The target was a WbqC-like protein from Cytophagales.

Target sequence: MQSILLDLHYLPSVAYFAAIYKADEISIASQGRFEKRTYLNRSTILTANGPLDLSVPVFGANKRIPIQEVKIDYHEKWMNNHWRAIQSAYGKSPFFDFYSEEFKAILYAESSHLFNLNKSLLTMCLKFLQIDTPVFWEENLDEKDKPDLTDMRGDIHPRKPISELSWFAPKPYQQIFGSNFVSNLNILDLLFCTGPEAIEVLKRSIVTLENK

Starting minibinder sequence: MSEKIRKRYLHVQAALILAQFYAPEAEKLLKRLDELKENGELTKEEIKKILKELKKNIEKYPKSLQKAIEEIEKQ

The predicted pose of the binder on its target:
Amino acid sequence: MQSILLDLHYLPSVAYFAAIYKADEISIASQGRFEKRTYLNRSTILTANGPLDLSVPVFGANKRIPIQEVKIDYHEKWMNNHWRAIQSAYGKSPFFDFYSEEFKAILYAESSHLFNLNKSLLTMCLKFLQIDTPVFWEENLDEKDKPDLTDMRGDIHPRKPISELSWFAPKPYQQIFGSNFVSNLNILDLLFCTGPEAIEVLKRSIVTLENK
Amino acid sequence: MSEKIRKRYLHVQAALILAQFYAPEAEKLLKRLDELKENGELTKEEIKKILKELKKNIEKYPKSLQKAIEEIEKQ
């Protein structure tokens, strides 16, 4: 039985969902603090001009605010910027029309807090992927119910090469732009490009000791 | 299975995955579609039958999903 602890990322990457698929259950950390320049508020898509980072602006980014108290800064027009970037990058992808309206609805719901936005997007992505892995929210666990978890917080990080994940070998799929496959992008890259086959790509990306 | 049938299967599958959030009957259709695929029994006729059943609740679906379903029928 593998139980893992993950931070709650903004539109998490392919490796993040591969970890969830591999696990028997996950716990989502809610009692930590915000760290800038992490996947807590940042995600990467593939555009005609190459990879592009999308960052959700937040108040107090430098102050290590408790993650559940982090408020989104609506002074910036980040919702429009993110939507238009995703629409431009993926509008002609095979499955954009199937998934994009629910994503847009969550984005434009104007969540006040980063954690709630990320929770809604995680739930949406798990539904689209048909991943049945049980999800537990750390704030809802009693101390006696905290099992020994494999702590994977920080394992998937913008400054860490994906090759450091010994359990993950990215499997190429047809992307909209570029001649060379770009691994570990925002999960929407996988969903928009492969649709229901996305879960099989995740499965094939997992390295097992029996297959070495 | 032909590439044309495979493409239609994936589109119907995506539609059913989304439809189940609006009409729980879609879950049974998704399971039936998956069974037909696994048993090697997936045909153009069986896909059409599933699509007909999916459409019975079409007014419960978002407009983008309604349009996607209509595009599948044109295939």

Every structure and outcome described here reflects how a structure prediction model saw the interface, and none was measured in the lab.

Trial 1 introduced Y22F/S64T, after which the binder was predicted to bind more weakly than the starting design. The binder's Ser64, on helix 4, had hydrogen-bonded to the target's Glu101, and Thr64 still lay against that glutamate but lost the hydrogen bonding. On helix 1, Tyr22 had grazed the target's Glu102, whereas Phe22 made no lasting contact. Poorer polar contact with these acidic residues may explain the result, though neither mutation was tried alone. The starting design remained the parent sequence, on which further mutations were made.

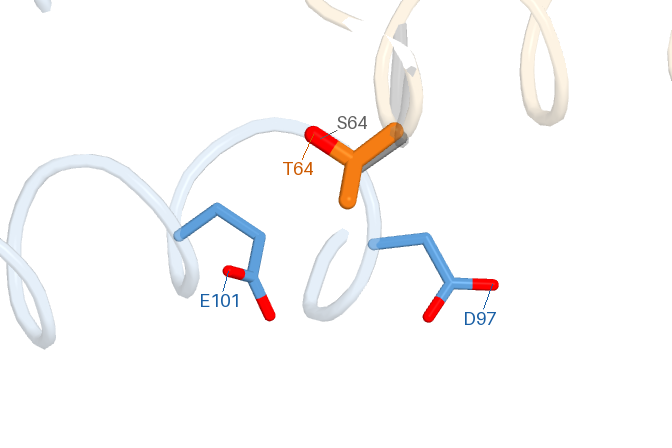
S64T near the target's Asp97 and Glu101, with the old side chain in gray, the new one in orange and target residues in blue. Only one of the repeated predictions is pictured each time, with dashes for its possible hydrogen bonds; the text goes by what most predictions agree on, which may be fewer bonds.

In trial 2, the A14M variant looked like a worse binder than the parent sequence in the prediction. The binder's Ala14, on helix 1, had nestled against the target's Phe95, Phe98 and Pro196. Methionine kept these partners and also reached the target's Tyr99 and Gly195, but the binder's Ile17 and Leu18 came away from the target's Pro196 and Tyr99, respectively. The longer side chain probably gained its contacts at the expense of its neighbors' fit, and it was not kept.

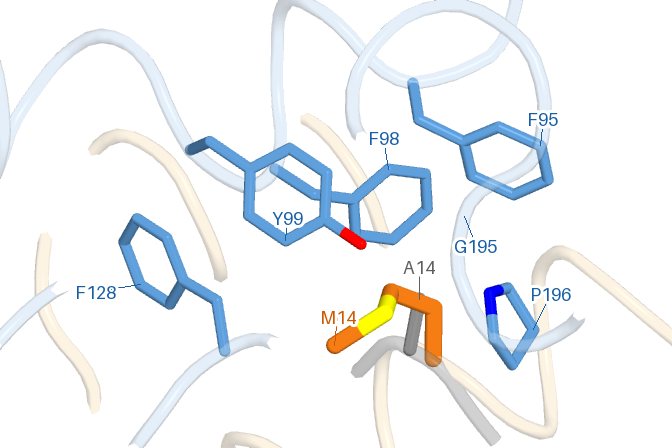
A14M among the target's Phe95, Phe98, Tyr99, Phe128, Gly195 and Pro196.

In trial 3, the computed effect of E35K on binding was neutral. Position 35 lay on the binder's helix 2, and neither glutamate nor lysine stayed in contact with the target. The reversed charge presumably had no partner close enough to attract or repel, and the parent sequence kept Glu35.

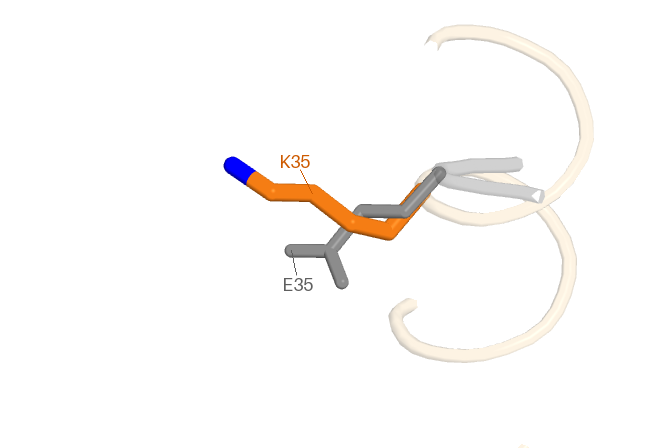
E35K, with no target residue near enough to be drawn.

Trial 4 made A15W, which sharply lowered the predicted affinity. Like the alanine before it, Trp15 on helix 1 touched only the target's Phe98. Meanwhile the binder's Leu18 lost the target's Tyr99 and Phe128, and the binder's Ala68, on helix 4, lost Phe98. This suggested that there was little room beside Phe98 and that the bulky indole ring disturbed the seating of both helices. The mutation was dropped.

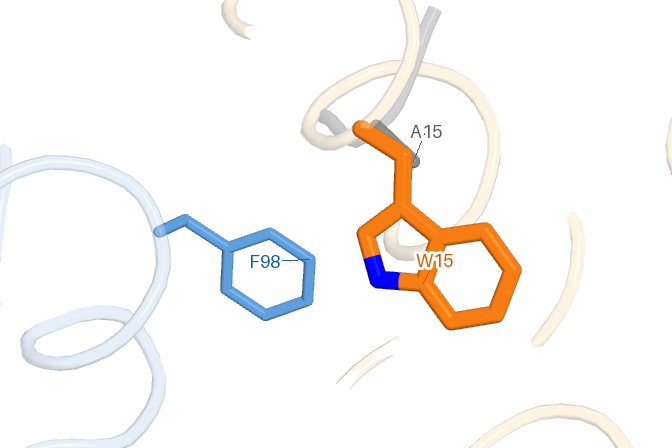
A15W beside the target's Phe98.

Following H11V/F21W in trial 5, the binder was expected to bind more weakly. Both positions were on helix 1. His11 had rested against the target's Phe95 and Phe98, but the shorter valine reached only Phe95, and the binder's Ile72 lost Phe98 as well. Trp21 kept the contact that Phe21 had made with the target's Lys127 and added Glu102 and Phe128. Thinner coverage of Phe98 may have outweighed those additions, but the two mutations could not be judged separately, and neither was carried forward.

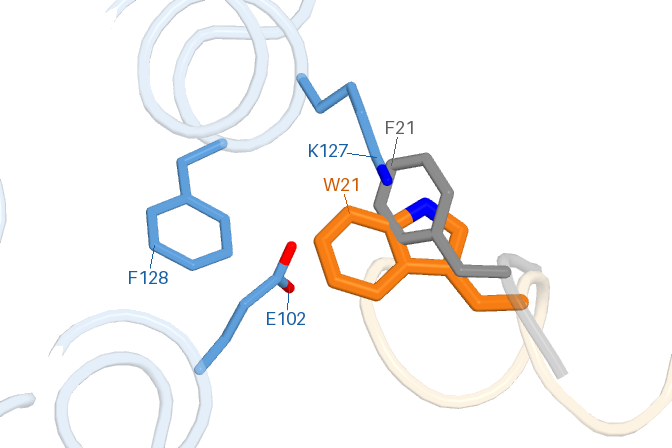
F21W with the target's Glu102, Lys127 and Phe128.

The L10D variant of trial 6 was modelled as a much worse binder than the parent sequence. Leu10, on the binder's helix 1, had lain against the target's Glu197, which also formed a salt bridge with the binder's Arg6. Aspartate put a negative charge close to that glutamate. Repulsion between the carboxylates, together with the loss of leucine's nonpolar surface, was the likely cause, and Leu10 stayed.

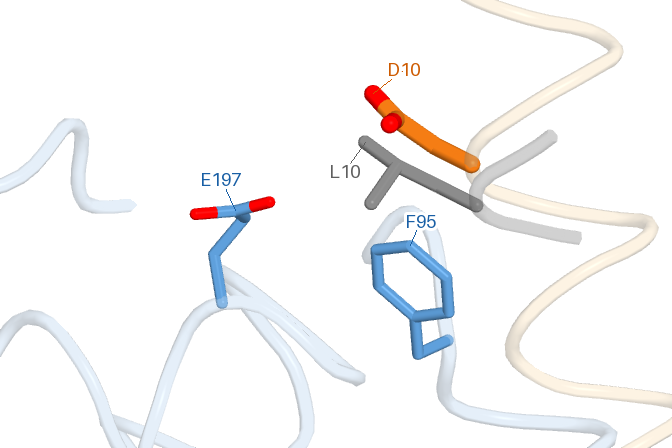
L10D near the target's Phe95 and Glu197.

In trial 7, the effect of A15V, judged against the parent sequence, was a reduction in predicted binding. Val15 still touched the target's Phe98, but the binder's Ile72 on helix 4 no longer did. The penalty was smaller than with tryptophan, consistent with a tight space in which even a modest branched side chain crowded the packing around Phe98. Alanine was retained.

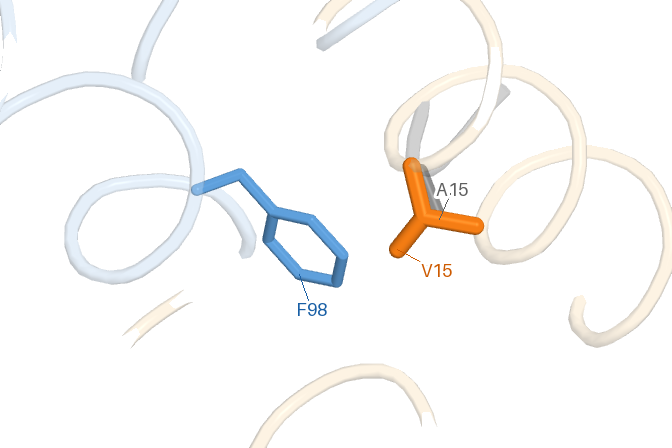
A15V beside the target's Phe98.

Trial 8 made F21L, which raised the predicted affinity. The binder's Phe21 had leaned on the target's Lys127, whereas leucine settled against the target's Glu102, Met124 and Phe128. Nearby, the binder's Ile17 gained Phe128, and its Leu18 exchanged the target's Tyr99 for Glu102. The smaller aliphatic side chain seemed to fit the hydrophobic surface at Met124 and Phe128 better than a flat ring did. F21L became part of the parent sequence.

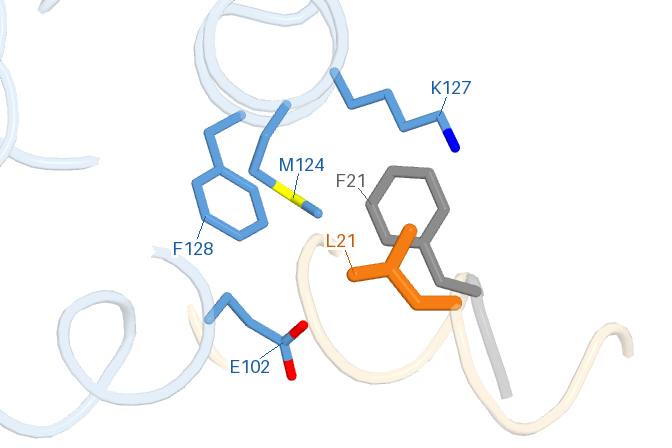
F21L with the target's Glu102, Met124, Lys127 and Phe128.

Following A14I in trial 9, the binder was predicted to bind far more weakly than the new parent sequence. Isoleucine added the target's Tyr99 to alanine's partners, and some contacts appeared elsewhere. However, the binder's Ile17 lost the target's Phe128 and Pro196, and its Leu18 lost the target's Glu102. As with methionine, extra bulk at position 14 apparently unseated the next turn of the helix, and the mutation was discarded.

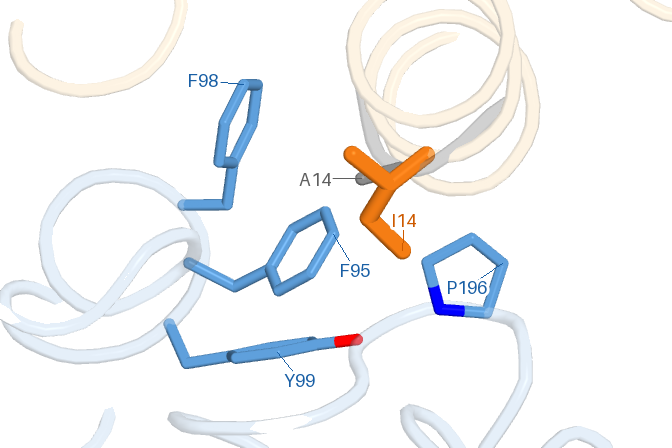
A14I among the target's Phe95, Phe98, Tyr99 and Pro196.

In trial 10, the S64E variant looked like a far worse binder in the model. In the parent sequence, Ser64 now only brushed the target's Asp97 and Glu101. Glutamate lay against Glu101, bringing like charges together, and repulsion from this acidic patch probably drove the loss. Helix 1 was affected too, as Leu21 lost the target's Phe128 and Leu18 traded the target's Glu102 for Tyr99. Ser64 was kept.

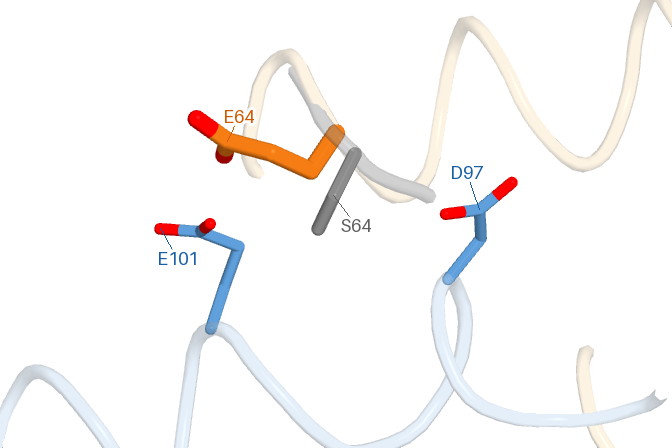
S64E near the target's Asp97 and Glu101.

In trial 11, the computed effect of A14V/L30I was a reduction in binding. Val14 reached the target's Tyr99, as the other larger residues had. The binder's Ile17 again lost the target's Phe128, and its Leu18 and Leu21 lost the target's Glu102, although its Ser64 regained hydrogen bonding to the target's Glu101. On helix 2, Leu30 had made glancing contact with the target's Gln130, which Ile30 did not maintain. Crowding at position 14 would fit the earlier trials, but a contribution from L30I could not be excluded. Neither mutation was kept.

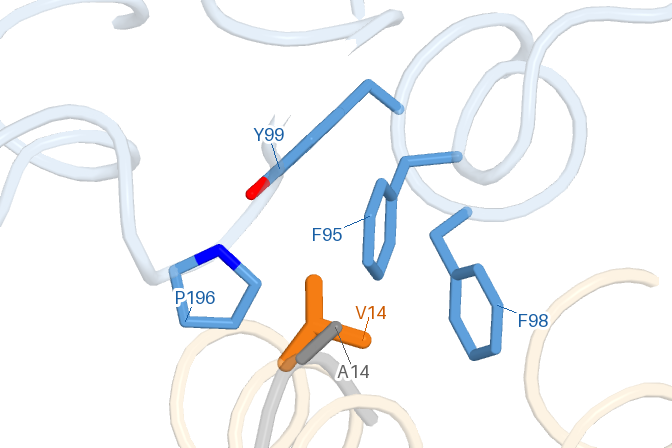
A14V among the target's Phe95, Phe98, Tyr99 and Pro196.

Trial 12 made A14G/I17L, which greatly lowered the predicted affinity. The model could no longer place the binder on the target with confidence, so there were no new contacts to interpret. Glycine removed the methyl group that had faced the target's Phe95, Phe98 and Pro196, and it also tends to destabilize helices. Leucine reshaped a side chain that had touched the target's Phe128, Gln130 and Pro196. Either mutation or both could have been responsible, and the parent sequence was unchanged.

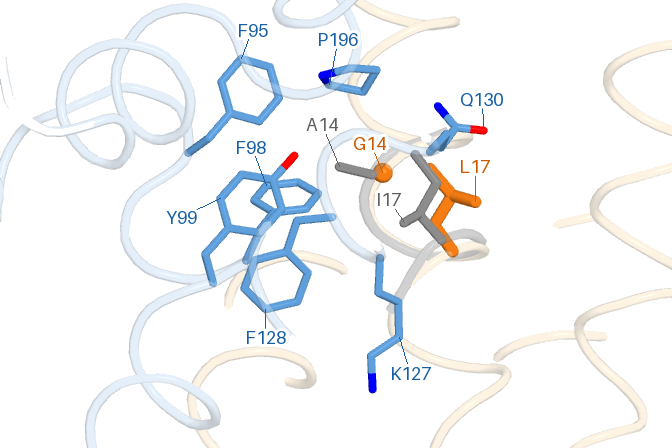
A14G/I17L with the target's Phe95, Phe98, Tyr99, Lys127, Phe128, Gln130 and Pro196.

Following I5V/Q13K in trial 13, the binder was expected to bind more strongly. Both positions lay on helix 1. Residue 5 had no persistent contact with the target before or after, and Lys13 rested on the target's Pro196 just as Gln13 had, so the contacts did not explain the gain. A positive charge might have suited the neighborhood of the target's Glu197, but no new salt bridge appeared and Q13K was not tried alone. Both mutations joined F21L in the parent sequence.

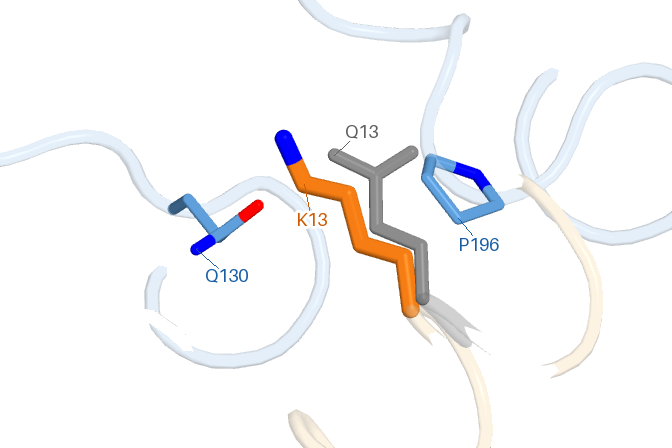
Q13K near the target's Gln130 and Pro196.

The Q20A variant of trial 14 was modelled as neither a better nor a worse binder than the parent sequence. Although it sat on helix 1, position 20 did not engage the target as either glutamine or alanine. The binder's Ile17 lost touch with the target's Pro196 at no evident cost, so that contact alone was unlikely to account for the penalties at position 14. Q20A was not carried forward.

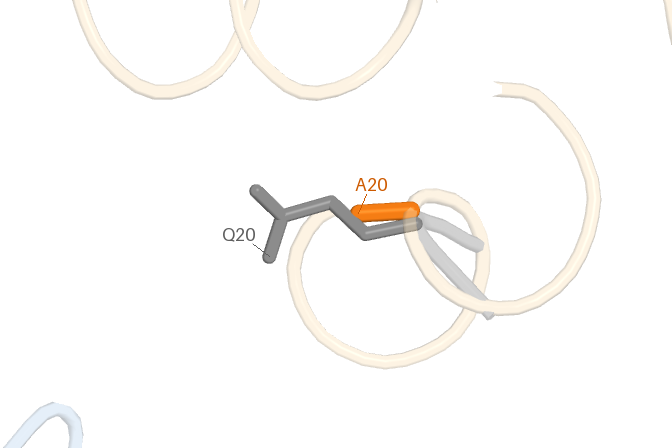
Q20A, with no target residue close enough to appear.

In trial 15, the effect of R6L on predicted binding was neutral. Leucine removed the salt bridge between Arg6, near the start of helix 1, and the target's Glu197, and found no stable partner of its own. Farther along the helix, Tyr22 came to lie against the target's Glu102. The salt bridge may have been worth little, as is common for ion pairs exposed to water, or the new contact may have offset its loss. The parent sequence kept Arg6.

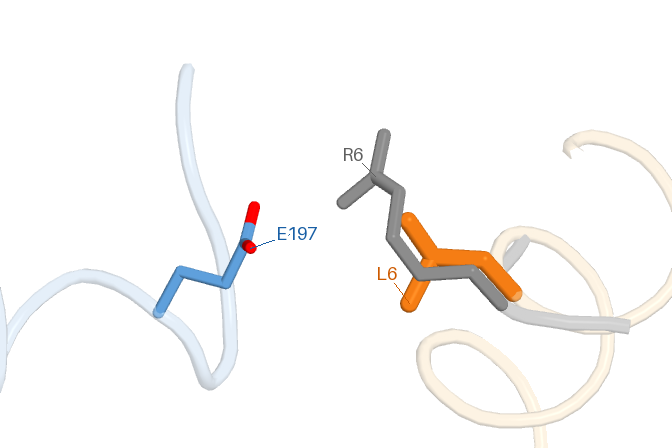
R6L near the target's Glu197.

Trial 16 made L18V, which raised the computed affinity. Leu18 on helix 1 had touched the target's Phe98 and Phe128, whereas valine touched its Tyr99 and Phe128. The binder's Ala14 now reached Tyr99 as well, and its Tyr22 and loop residue Pro62 met the target's Glu102 and Glu101, respectively. Shortening the side chain plausibly let the surrounding binder surface sit closer to the target. L18V was added to the parent sequence.

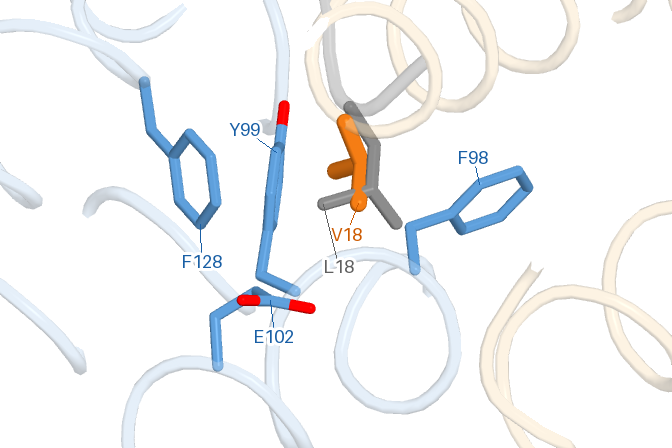
L18V among the target's Phe98, Tyr99, Glu102 and Phe128.

Following A15S in trial 17, the binder was predicted to bind about as strongly as before. Serine lay against the target's Phe98 as alanine had, and no other contact changed. Set beside the valine and tryptophan results, this suggested that small size mattered more at position 15 than hydrophobicity did. The parent sequence retained Ala15.

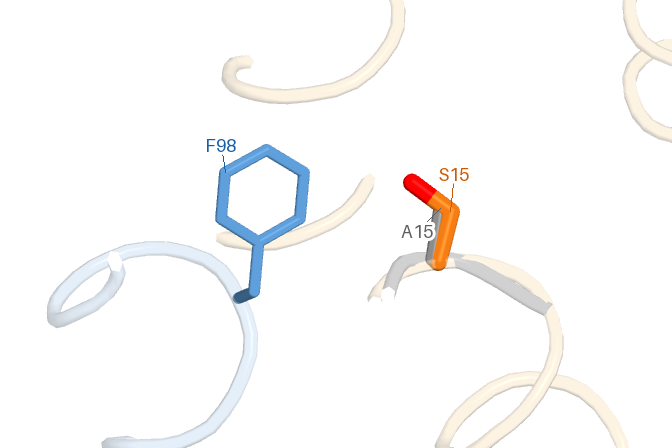
A15S beside the target's Phe98.

The best design overall carried I5V/Q13K/L18V/F21L. It was predicted to bind far better than the starting design, and its interface was modelled with confidence.

Final sequence: MSEKVRKRYLHVKAALIVAQLYAPEAEKLLKRLDELKENGELTKEEIKKILKELKKNIEKYPKSLQKAIEEIEKQ

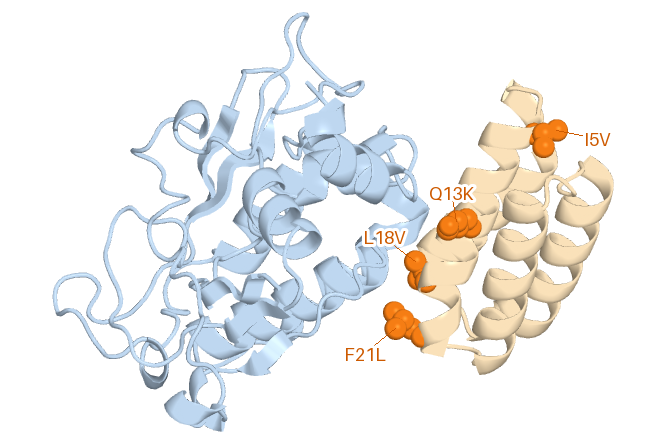
The whole final complex, with the target in pale blue, the binder in pale orange and the side chains that differ from the start as orange spheres.

The predictions favored a binder whose helix 1 fitted closely over the target's hydrophobic Phe95, Phe98, Tyr99, Met124, Phe128 and Pro196. That fit called for small residues at its center, with alanine at binder position 14 and alanine or serine at 15. Around them, valine was preferred to leucine at 18, and leucine to phenylalanine at 21. The binder's Leu10, His11, Lys13 and Ile17 completed this face, although the last three positions were only varied alongside other mutations. On helix 4, Leu65, Ala68 and Ile72 covered the target's Phe98. Polar binder residues met the target's acidic edge, with Ser64 hydrogen-bonded to the backbone of Asp97, Lys67 salt-bridged to its side chain, and Tyr22 hydrogen-bonded to Glu102.

The mutations tried at binder positions 6, 20 and 35 made little difference. The predictions argued against bulky or branched side chains at 14 and 15, even when these touched more of the target, and against the A14G/I17L pair. They also strongly disfavored acidic residues at binder positions 10 and 64, which faced the target's Glu197 and Glu101.